Residue by residue: a nanobody on a viral beta-sandwich protein

The target is the LtfC/p132/Gp6 beta-sandwich domain-containing protein from unclassified Caudoviricetes, the tailed bacteriophages.

Target sequence: MKVSRAVTLGRRAGRLNLELETGAQFVDALQLQAGPNDPEGVTEGTPLDWPDGTESWIVVTNKASRAEQRWDSIILQSWMRWQVQSDLVDLVSREAWAELWIKYDGAEPILWAEGPVSWT

Starting nanobody, numbered sequentially along the chain rather than by an antibody scheme: QVQLQESGGGLVQAGGSLRLSCAASGRFAFIYAMGWYRQAPGKERELVATISGGGIINYADSVRGRFTIARDNAKNTVYLQMNSLNPEDTAVYYCNALVILFGEFGVYNYWGQGTQVTVSS

This is the structural model for those sequences.
């Protein structure tokens, strides 16, 4: 579900739900895909490589302590992938906030999505 | 919304040159690729040239060596330098952009309105 924050001027980050499990690694990924009506006939949903020089990371902030972690992705072809060790995941508080940042080569970082951490 | 604005079309004699420009404007995070396509009357739209954000260029065989595509990333603009034009190059030329939008993990297609290029013999 995409959520606009109501208003208006400037760019709005999308909604992020970051799901973590105590004692487990965080392993997840995001894929870039072709949209509809590609002029070369590429089928919608076909994986596309992220632009060269793309970087992405997740910032997790514990609400009470304000302690912050940065989890960098590895970007390979169409995938942004995270693998975060359980000892780092376990430092995240129950009421933490997550931000997904993306930086394209030659551009400023963009807050792409943000939202709460949830626990399983 | 993304808008593409073409310019530079017109009438030229065979052997002549034209330079097309296309500027992208609107709300987008990154232009994944830009390119030019053309459509002559009674024919299907065909690729002329494309250029990716990383600078990978493709040309149709019919224009290779005569046309040059270039991109100014700072201006979100693509150019098509067309040299040694012949009557078979007569067509409406369309700008194309593949765009990453904010909050999306997809690459979306946008077209310009087209600009007429007419090459007289």
């Amino acid at each position: 579900m995409k959520v606009s924050r109501a208003v208006t001027l400037g760019r709005r980050a999308g909604r992020l739900n970051l799901e973590l499990e105590t004692g487990a690694q965080f392993v997840d990924a995001l894929q870039l895909q072709a949209g509809p009506n590609d002029p070369e006939g590429v089928t919608e949903g076909t994986p596309l490589d992220w632009p060269d020089g793309t970087e992405s990371w997740i910032v997790v902030t514990n609400k009470a302590s304000r302690a912050e972690q940065r989890w960098d992705s590895i970007i390979l072809q169409s995938w942004m992938r995270w693998q975060v060790q359980s000892d780092l995941v376990d430092l995240v508080s129950r009421e933490a906030w997550a931000e997904l940042w993306i930086k394209y080569d030659g551009a400023e970082p963009i807050l792409w999505a943000e939202g709460p951490v949830s626990w399983t | 919304q993304v808008q593409l604005q073409e310019s530079g079309g017109g009438l030229v004699q065979a052997g002549g040159s034209l330079r097309l420009s296309c500027a992208a404007s609107g709300r987008f995070a990154f232009i994944y690729a830009m390119g030019w396509y053309r459509q002559a009357p009674g024919k299907e739209r065909e690729l002329v040239a494309t250029i990716s954000g990383g600078g990978i260029i493709n040309y149709a065989d019919s224009v290779r060596g005569r046309f040059t595509i270039a991109r100014d990333n700072a201006k979100n603009t693509v150019y098509l330098q067309m040299n040694s034009l012949n009557p078979e190059d007569t067509a409406v030329y369309y700008c194309n952009a593949l765009v990453i939008l904010f909050g999306e993990f997809g690459v979306y297609n946008y077209w310009g309105q087209g600009t007429q290029v007419t090459v007289s013999s």

Every structure here, and every effect on binding, is computed from models; none has been tested at the bench.

The starting nanobody is the first reference, and the first mutant carries two replacements in its CDR3, G103P and G106E. The interaction between the target and the G103P, G106E variant suffers badly, according to the prediction. In the reference, G103 sits lightly against target W112, and G106 lies near target L32 and Q33. With both replacements, the model no longer settles on a reliable placement, so there are no new contacts to read. Proline stiffens the backbone and glutamate brings bulk and negative charge; either could be the cause, and the pair does not separate them. The reference stays as it was.

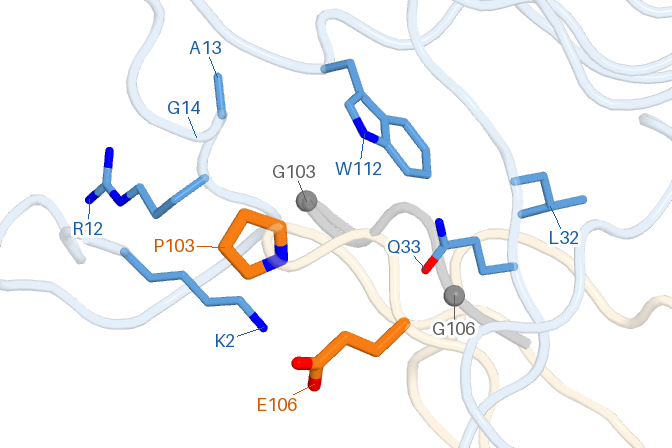
Close-up of G103P and G106E laid onto the earlier design's pose, with the old side chains gray, the new ones orange, and target residues K2, R12, A13, G14, L32, Q33 and W112 blue. Here and below, any dashes link polar atoms that lie close in one sampled model; the text follows the consensus of the predictions, so the two can differ.

Consider G106P, made alone. Relative to the reference, the predicted affinity of this binder for the target is much lower. The glycine it replaces has only light contact with target L32 and Q33, so little side-chain packing is at stake. Even so, the modeled complex loses its dependable arrangement. A likely reason is that proline restricts a stretch of CDR3 that glycine leaves flexible. The reference is unchanged.

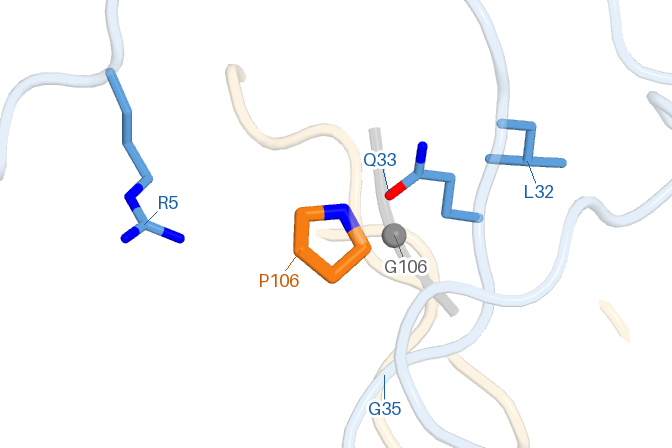
Close-up of G106P, with target residues R5, L32, Q33 and G35.

Carrying V107I, the complex with the target appears far less stable than the reference in the prediction. V107, in CDR3, packs against target L32 and L48, and its backbone pairs by hydrogen bonds with the backbones of target Q33 and G35. The isoleucine keeps every one of these contacts. The only recorded loss is elsewhere, where binder I100 no longer touches target P51. Isoleucine is slightly larger than valine, and a tight fit may not tolerate that, but the contacts alone do not account for so large a drop. The replacement is not kept.

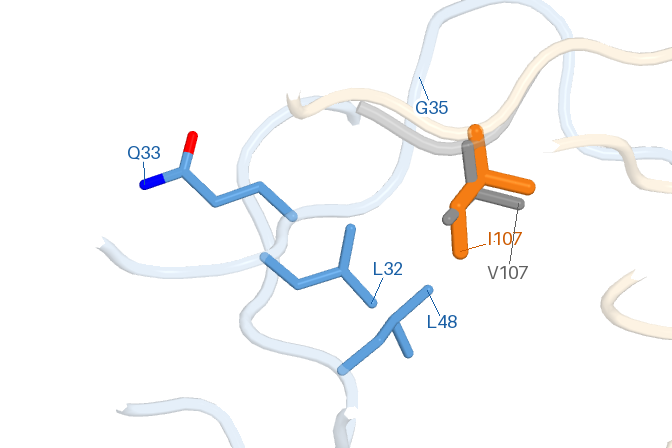
Close-up of V107I, with target residues L32, Q33, G35 and L48.

The short version for F30Y, in CDR1: predicted to bind better. F30 rests against target P51 and Y104, and the tyrosine holds the same two neighbors. Tyrosine keeps the aromatic ring and adds a hydroxyl group, which may suit an edge that is partly polar, although no hydrogen bond from Y30 itself appears. The one new contact is at a distance: the backbone of binder E104 now hydrogen-bonds to target W112. F30Y is carried forward, and this mutant becomes the reference.

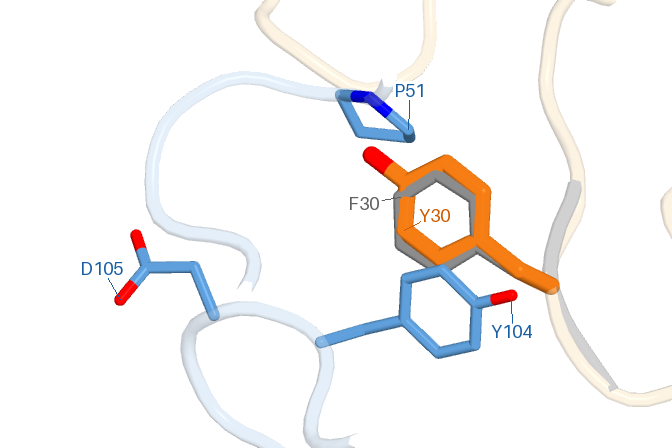
Close-up of F30Y, with target residues P51, Y104 and D105.

The next mutant combines Y30R in CDR1 with G103N in CDR3. Its predicted binding outlook is strongly negative. Y30 packs against target P51 and Y104, while G103 lies close to target G14 and W112 without much contact. Once both are replaced, the model finds no placement it can trust. Arginine gives up the aromatic ring, and asparagine adds a side chain where there was none. Either change could do the damage, and this mutant cannot say which. The reference holds.

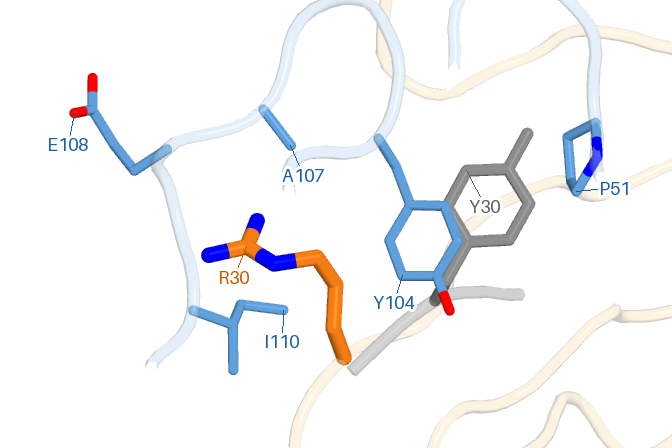
Close-up of Y30R, with target residues P51, Y104, A107, E108 and I110.

The interaction between the target and the Y30I, F102V variant suffers heavily in the prediction. Y30 has the contacts just described, and F102, in CDR3, packs against target R11 and I110. Both replacements are greasy, but neither has a ring, and the modeled pose becomes unreliable. Losing two aromatic side chains at once is a plausible cause, with the shares of each unknown. Neither replacement is kept.

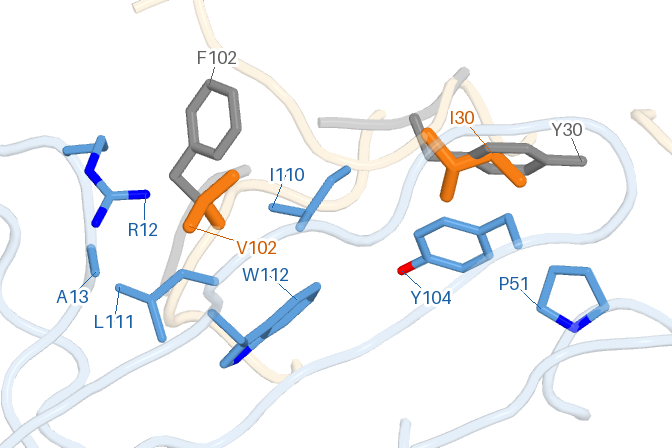
Close-up of Y30I and F102V, with target residues R12, A13, P51, Y104, I110, L111 and W112.

Consider Y32M together with V107K. Relative to the reference, the predicted affinity for the target is much lower. In CDR1, Y32 packs against target L48 and P51, and its side chain hydrogen-bonds to the backbone of target D49. V107 sits against target L32 and L48. The mutant has no dependable pose. Methionine has no hydroxyl with which to replace the bond to D49, and lysine brings a positive charge to a greasy spot. Both are reasonable suspects, and they are not separated here. The reference remains.

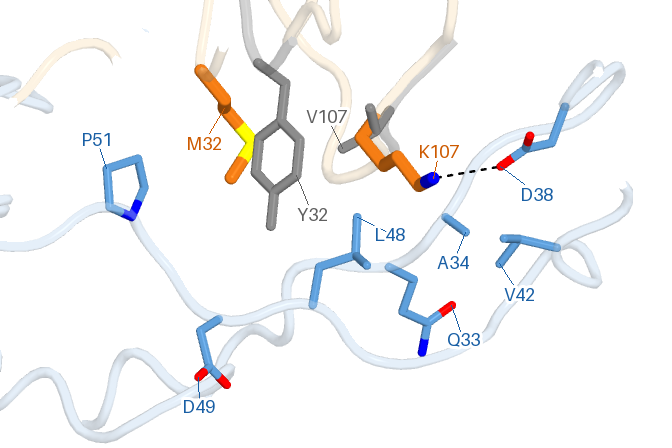
Close-up of Y32M and V107K, with target residues Q33, A34, D38, V42, L48, D49 and P51.

Carrying I100T and G106N, both in CDR3, the complex with the target appears far less stable than the reference, as modeled. I100 is a busy residue, in contact with target L32, P51, Y104 and W112, whereas G106 only skims L32 and Q33. With the pair in place, the arrangement is no longer predicted with confidence. Threonine is smaller and more polar than isoleucine, so it may fill this greasy site poorly, but a contribution from N106 cannot be excluded. The reference is unchanged.

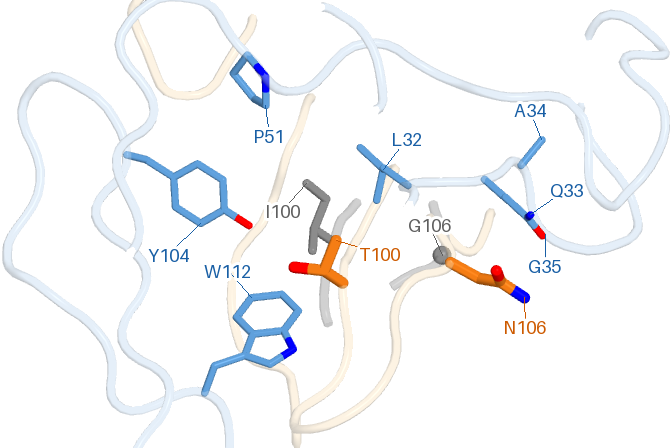
Close-up of I100T and G106N, with target residues L32, Q33, A34, G35, P51, Y104 and W112.

The short version for L101M with F105L, again in CDR3: predicted to bind worse, by a plain rather than a large margin. Residue 101 touches target W112 lightly before and after. F105 packs against target L30, W50, L100 and W112 and pairs backbone to backbone with Q33; leucine loses only L100 from that list. Elsewhere, binder Y32 gains target L32, while A29 loses its packing on W112 and E104 its backbone hydrogen bond to W112. These mixed shifts do not clearly explain the result, and neither replacement can be singled out. Neither is carried forward.

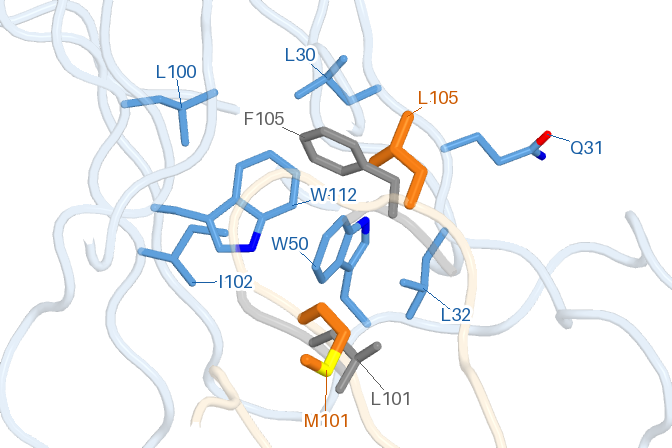
Close-up of L101M and F105L, with target residues L30, Q31, L32, W50, L100, I102 and W112.

Next comes I100Y, made alone. Its predicted binding outlook is strongly negative. The isoleucine touches target L32, P51, Y104 and W112, so an aromatic ring might seem at home in such company. Instead, the model loses confidence in the whole placement. Tyrosine is considerably larger than isoleucine, and the space may not admit it. The reference keeps I100.

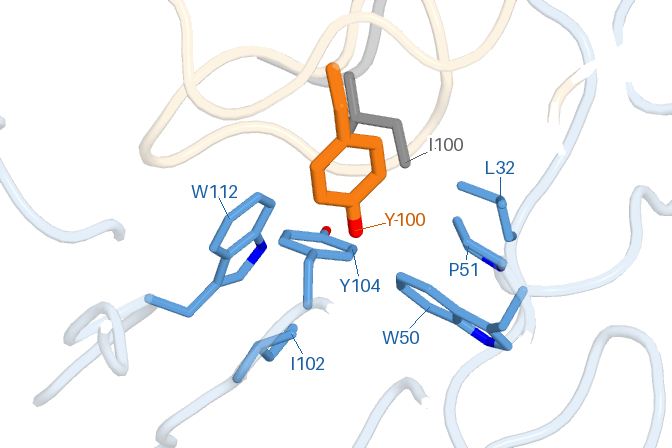
Close-up of I100Y laid onto the earlier design's pose, with target residues L32, W50, P51, I102, Y104 and W112.

The interaction between the target and the A29E variant suffers greatly in the prediction. This is a useful warning about counting contacts. A29, in CDR1, packs only against target W112. The glutamate also reaches target Y104 and I110 and forms a hydrogen bond to W112. Meanwhile, I100 loses its packing on W112, and E104 loses its backbone hydrogen bond to the same residue. A large, charged side chain in place of a small, neutral one may disturb its neighbors more than its own contacts repay. A29 stays.

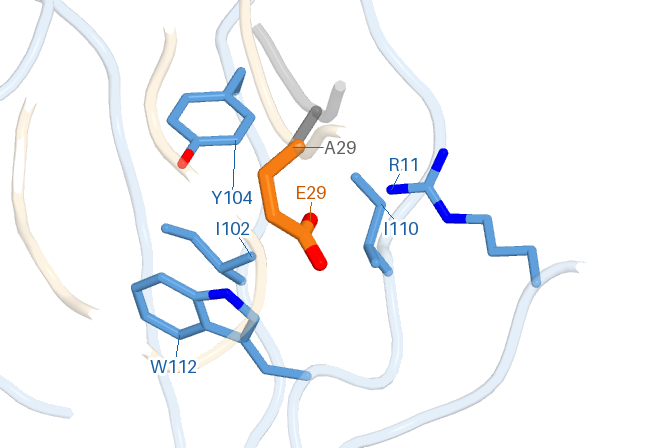
Close-up of A29E, with target residues R11, I102, Y104, I110 and W112.

Consider G53S, in CDR2, together with F105P, in CDR3. Relative to the reference, the predicted affinity for the target is raised. G53 has no steady contact with the target, and S53 just brushes P51. P105 keeps the backbone pairing with Q33 and the packing on W112 but gives up L30, W50 and L100. Losses also appear at A29, which leaves W112, and at I100, which leaves Y104 and W112. In return, the side chain of binder R27 hydrogen-bonds to the backbone of target R12 and packs against it, and the backbone of L101 hydrogen-bonds to W112. Proline's rigidity may help hold a favorable loop shape, but the two replacements are not tested apart. Both are carried forward in the new reference.

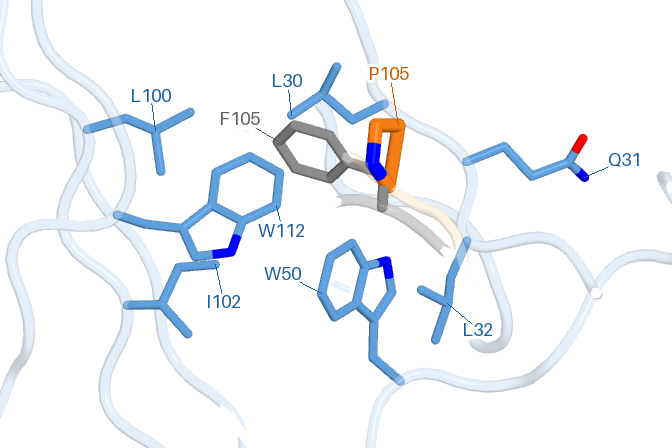
Close-up of F105P, with target residues L30, Q31, L32, W50, L100, I102 and W112.

Carrying G103S alone, the complex with the target appears far less stable than the reference in the prediction. G103 now pairs backbone to backbone with target W112. The serine loses that pairing and makes only slight contact with R5, G14 and W112. R27 also lets go of R12, and L101 loses its hydrogen bond to W112, while I100 gains P51 and Y104. Serine is small, so the likely lesson is that even a modest side chain is unwelcome here. The reference keeps its glycine.

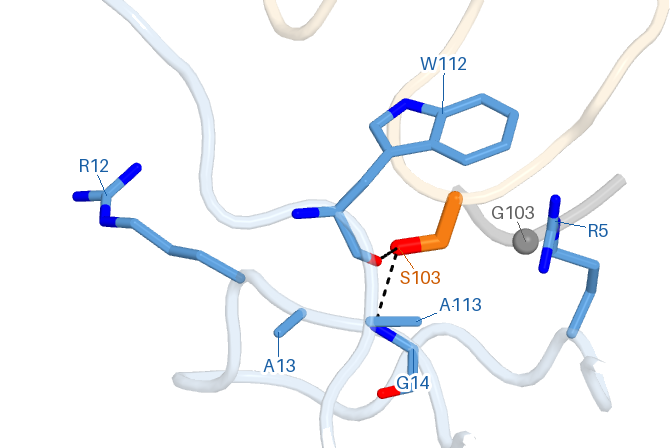
Close-up of G103S, with target residues R5, R12, A13, G14, W112 and A113.

The short version for G103V with Y108F, both in CDR3: predicted to bind much worse. G103 has the backbone pairing with W112 just described, and Y108 packs against target G35 and P36. The mutant has no trustworthy pose. Valine puts a bulkier side chain than serine at position 103, which fits the previous result. Phenylalanine removes only a hydroxyl, and its own effect remains unknown. The reference stands.

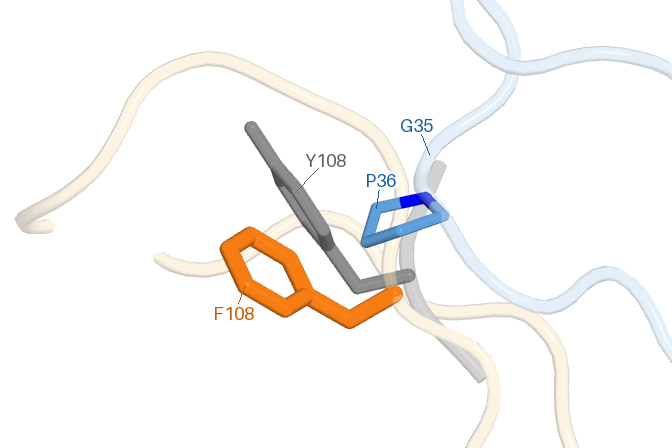
Close-up of Y108F laid onto the earlier design's pose, with target residues G35 and P36.

The next mutant pairs L98A with G106R, both in CDR3. Its predicted binding outlook is positive. L98 packs against target P39, and the alanine makes no steady contact. At 106, the arginine hydrogen-bonds to target Q33 and packs against G35, where glycine had only grazed L32 and Q33. P105 also gains packing on W50, while N109 loses its side-chain hydrogen bond to the backbone of N37. Arginine's long, polar side chain probably suits Q33, although the gain belongs to the pair as tested. Both replacements are carried forward.

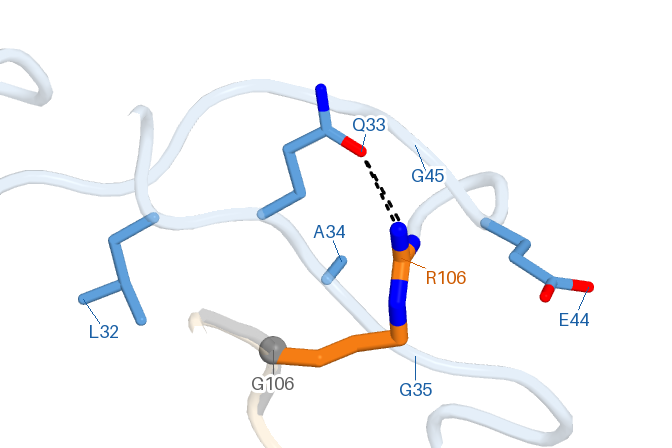
Close-up of G106R, with target residues L32, Q33, A34, G35, E44 and G45.

This last mutant is the best design overall, and its predicted binding is far better than that of the starting nanobody. It carries F30Y, G53S, L98A, F105P and G106R.

Best design: QVQLQESGGGLVQAGGSLRLSCAASGRFAYIYAMGWYRQAPGKERELVATISSGGIINYADSVRGRFTIARDNAKNTVYLQMNSLNPEDTAVYYCNAAVILFGEPRVYNYWGQGTQVTVSS

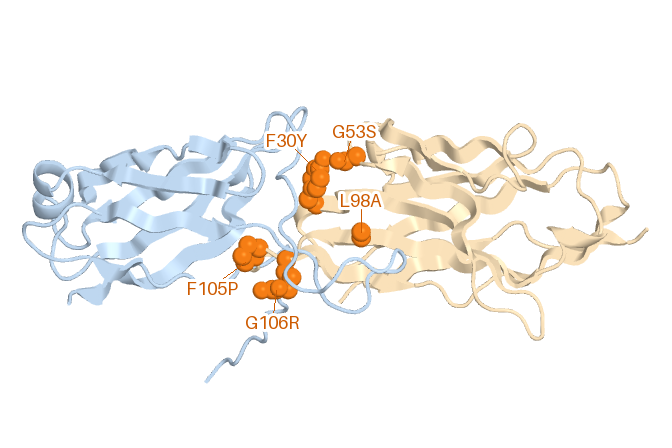
The whole complex of the final design, with the target pale blue, the binder pale orange, and the side chains that differ from the start shown as orange spheres.

What does this target want from a binder? The predictions favor a CDR3 that pairs its backbone with target Q33, G35 and W112, supported by CDR1. At 103, they favor glycine: serine alone is much worse, and proline, asparagine and valine all fail in company. At 107, they favor valine, since even isoleucine is costly. At 100, isoleucine suits the greasy site; tyrosine fails alone, and threonine fails alongside another replacement.

In CDR1, position 30 favors an aromatic residue beside P51 and Y104, with tyrosine ahead of phenylalanine. Y32 offers both packing and a hydrogen bond to D49, and is best kept, though methionine was tried only in a pair. A small residue is favored at 29, where glutamate does harm despite its extra contacts. F102 also looks worth keeping, with the same caution about paired evidence.

Position 106 depends on which side chain is offered. Arginine appears in a better design, proline fails alone, and glutamate and asparagine fail in pairs. Proline at 105 and alanine at 98 are acceptable in the combinations tested, but their separate effects are unknown. The broad advice is to protect the backbone pairing, avoid added bulk at 103 and 107, keep charge away from 29, and never judge a replacement by its number of contacts alone.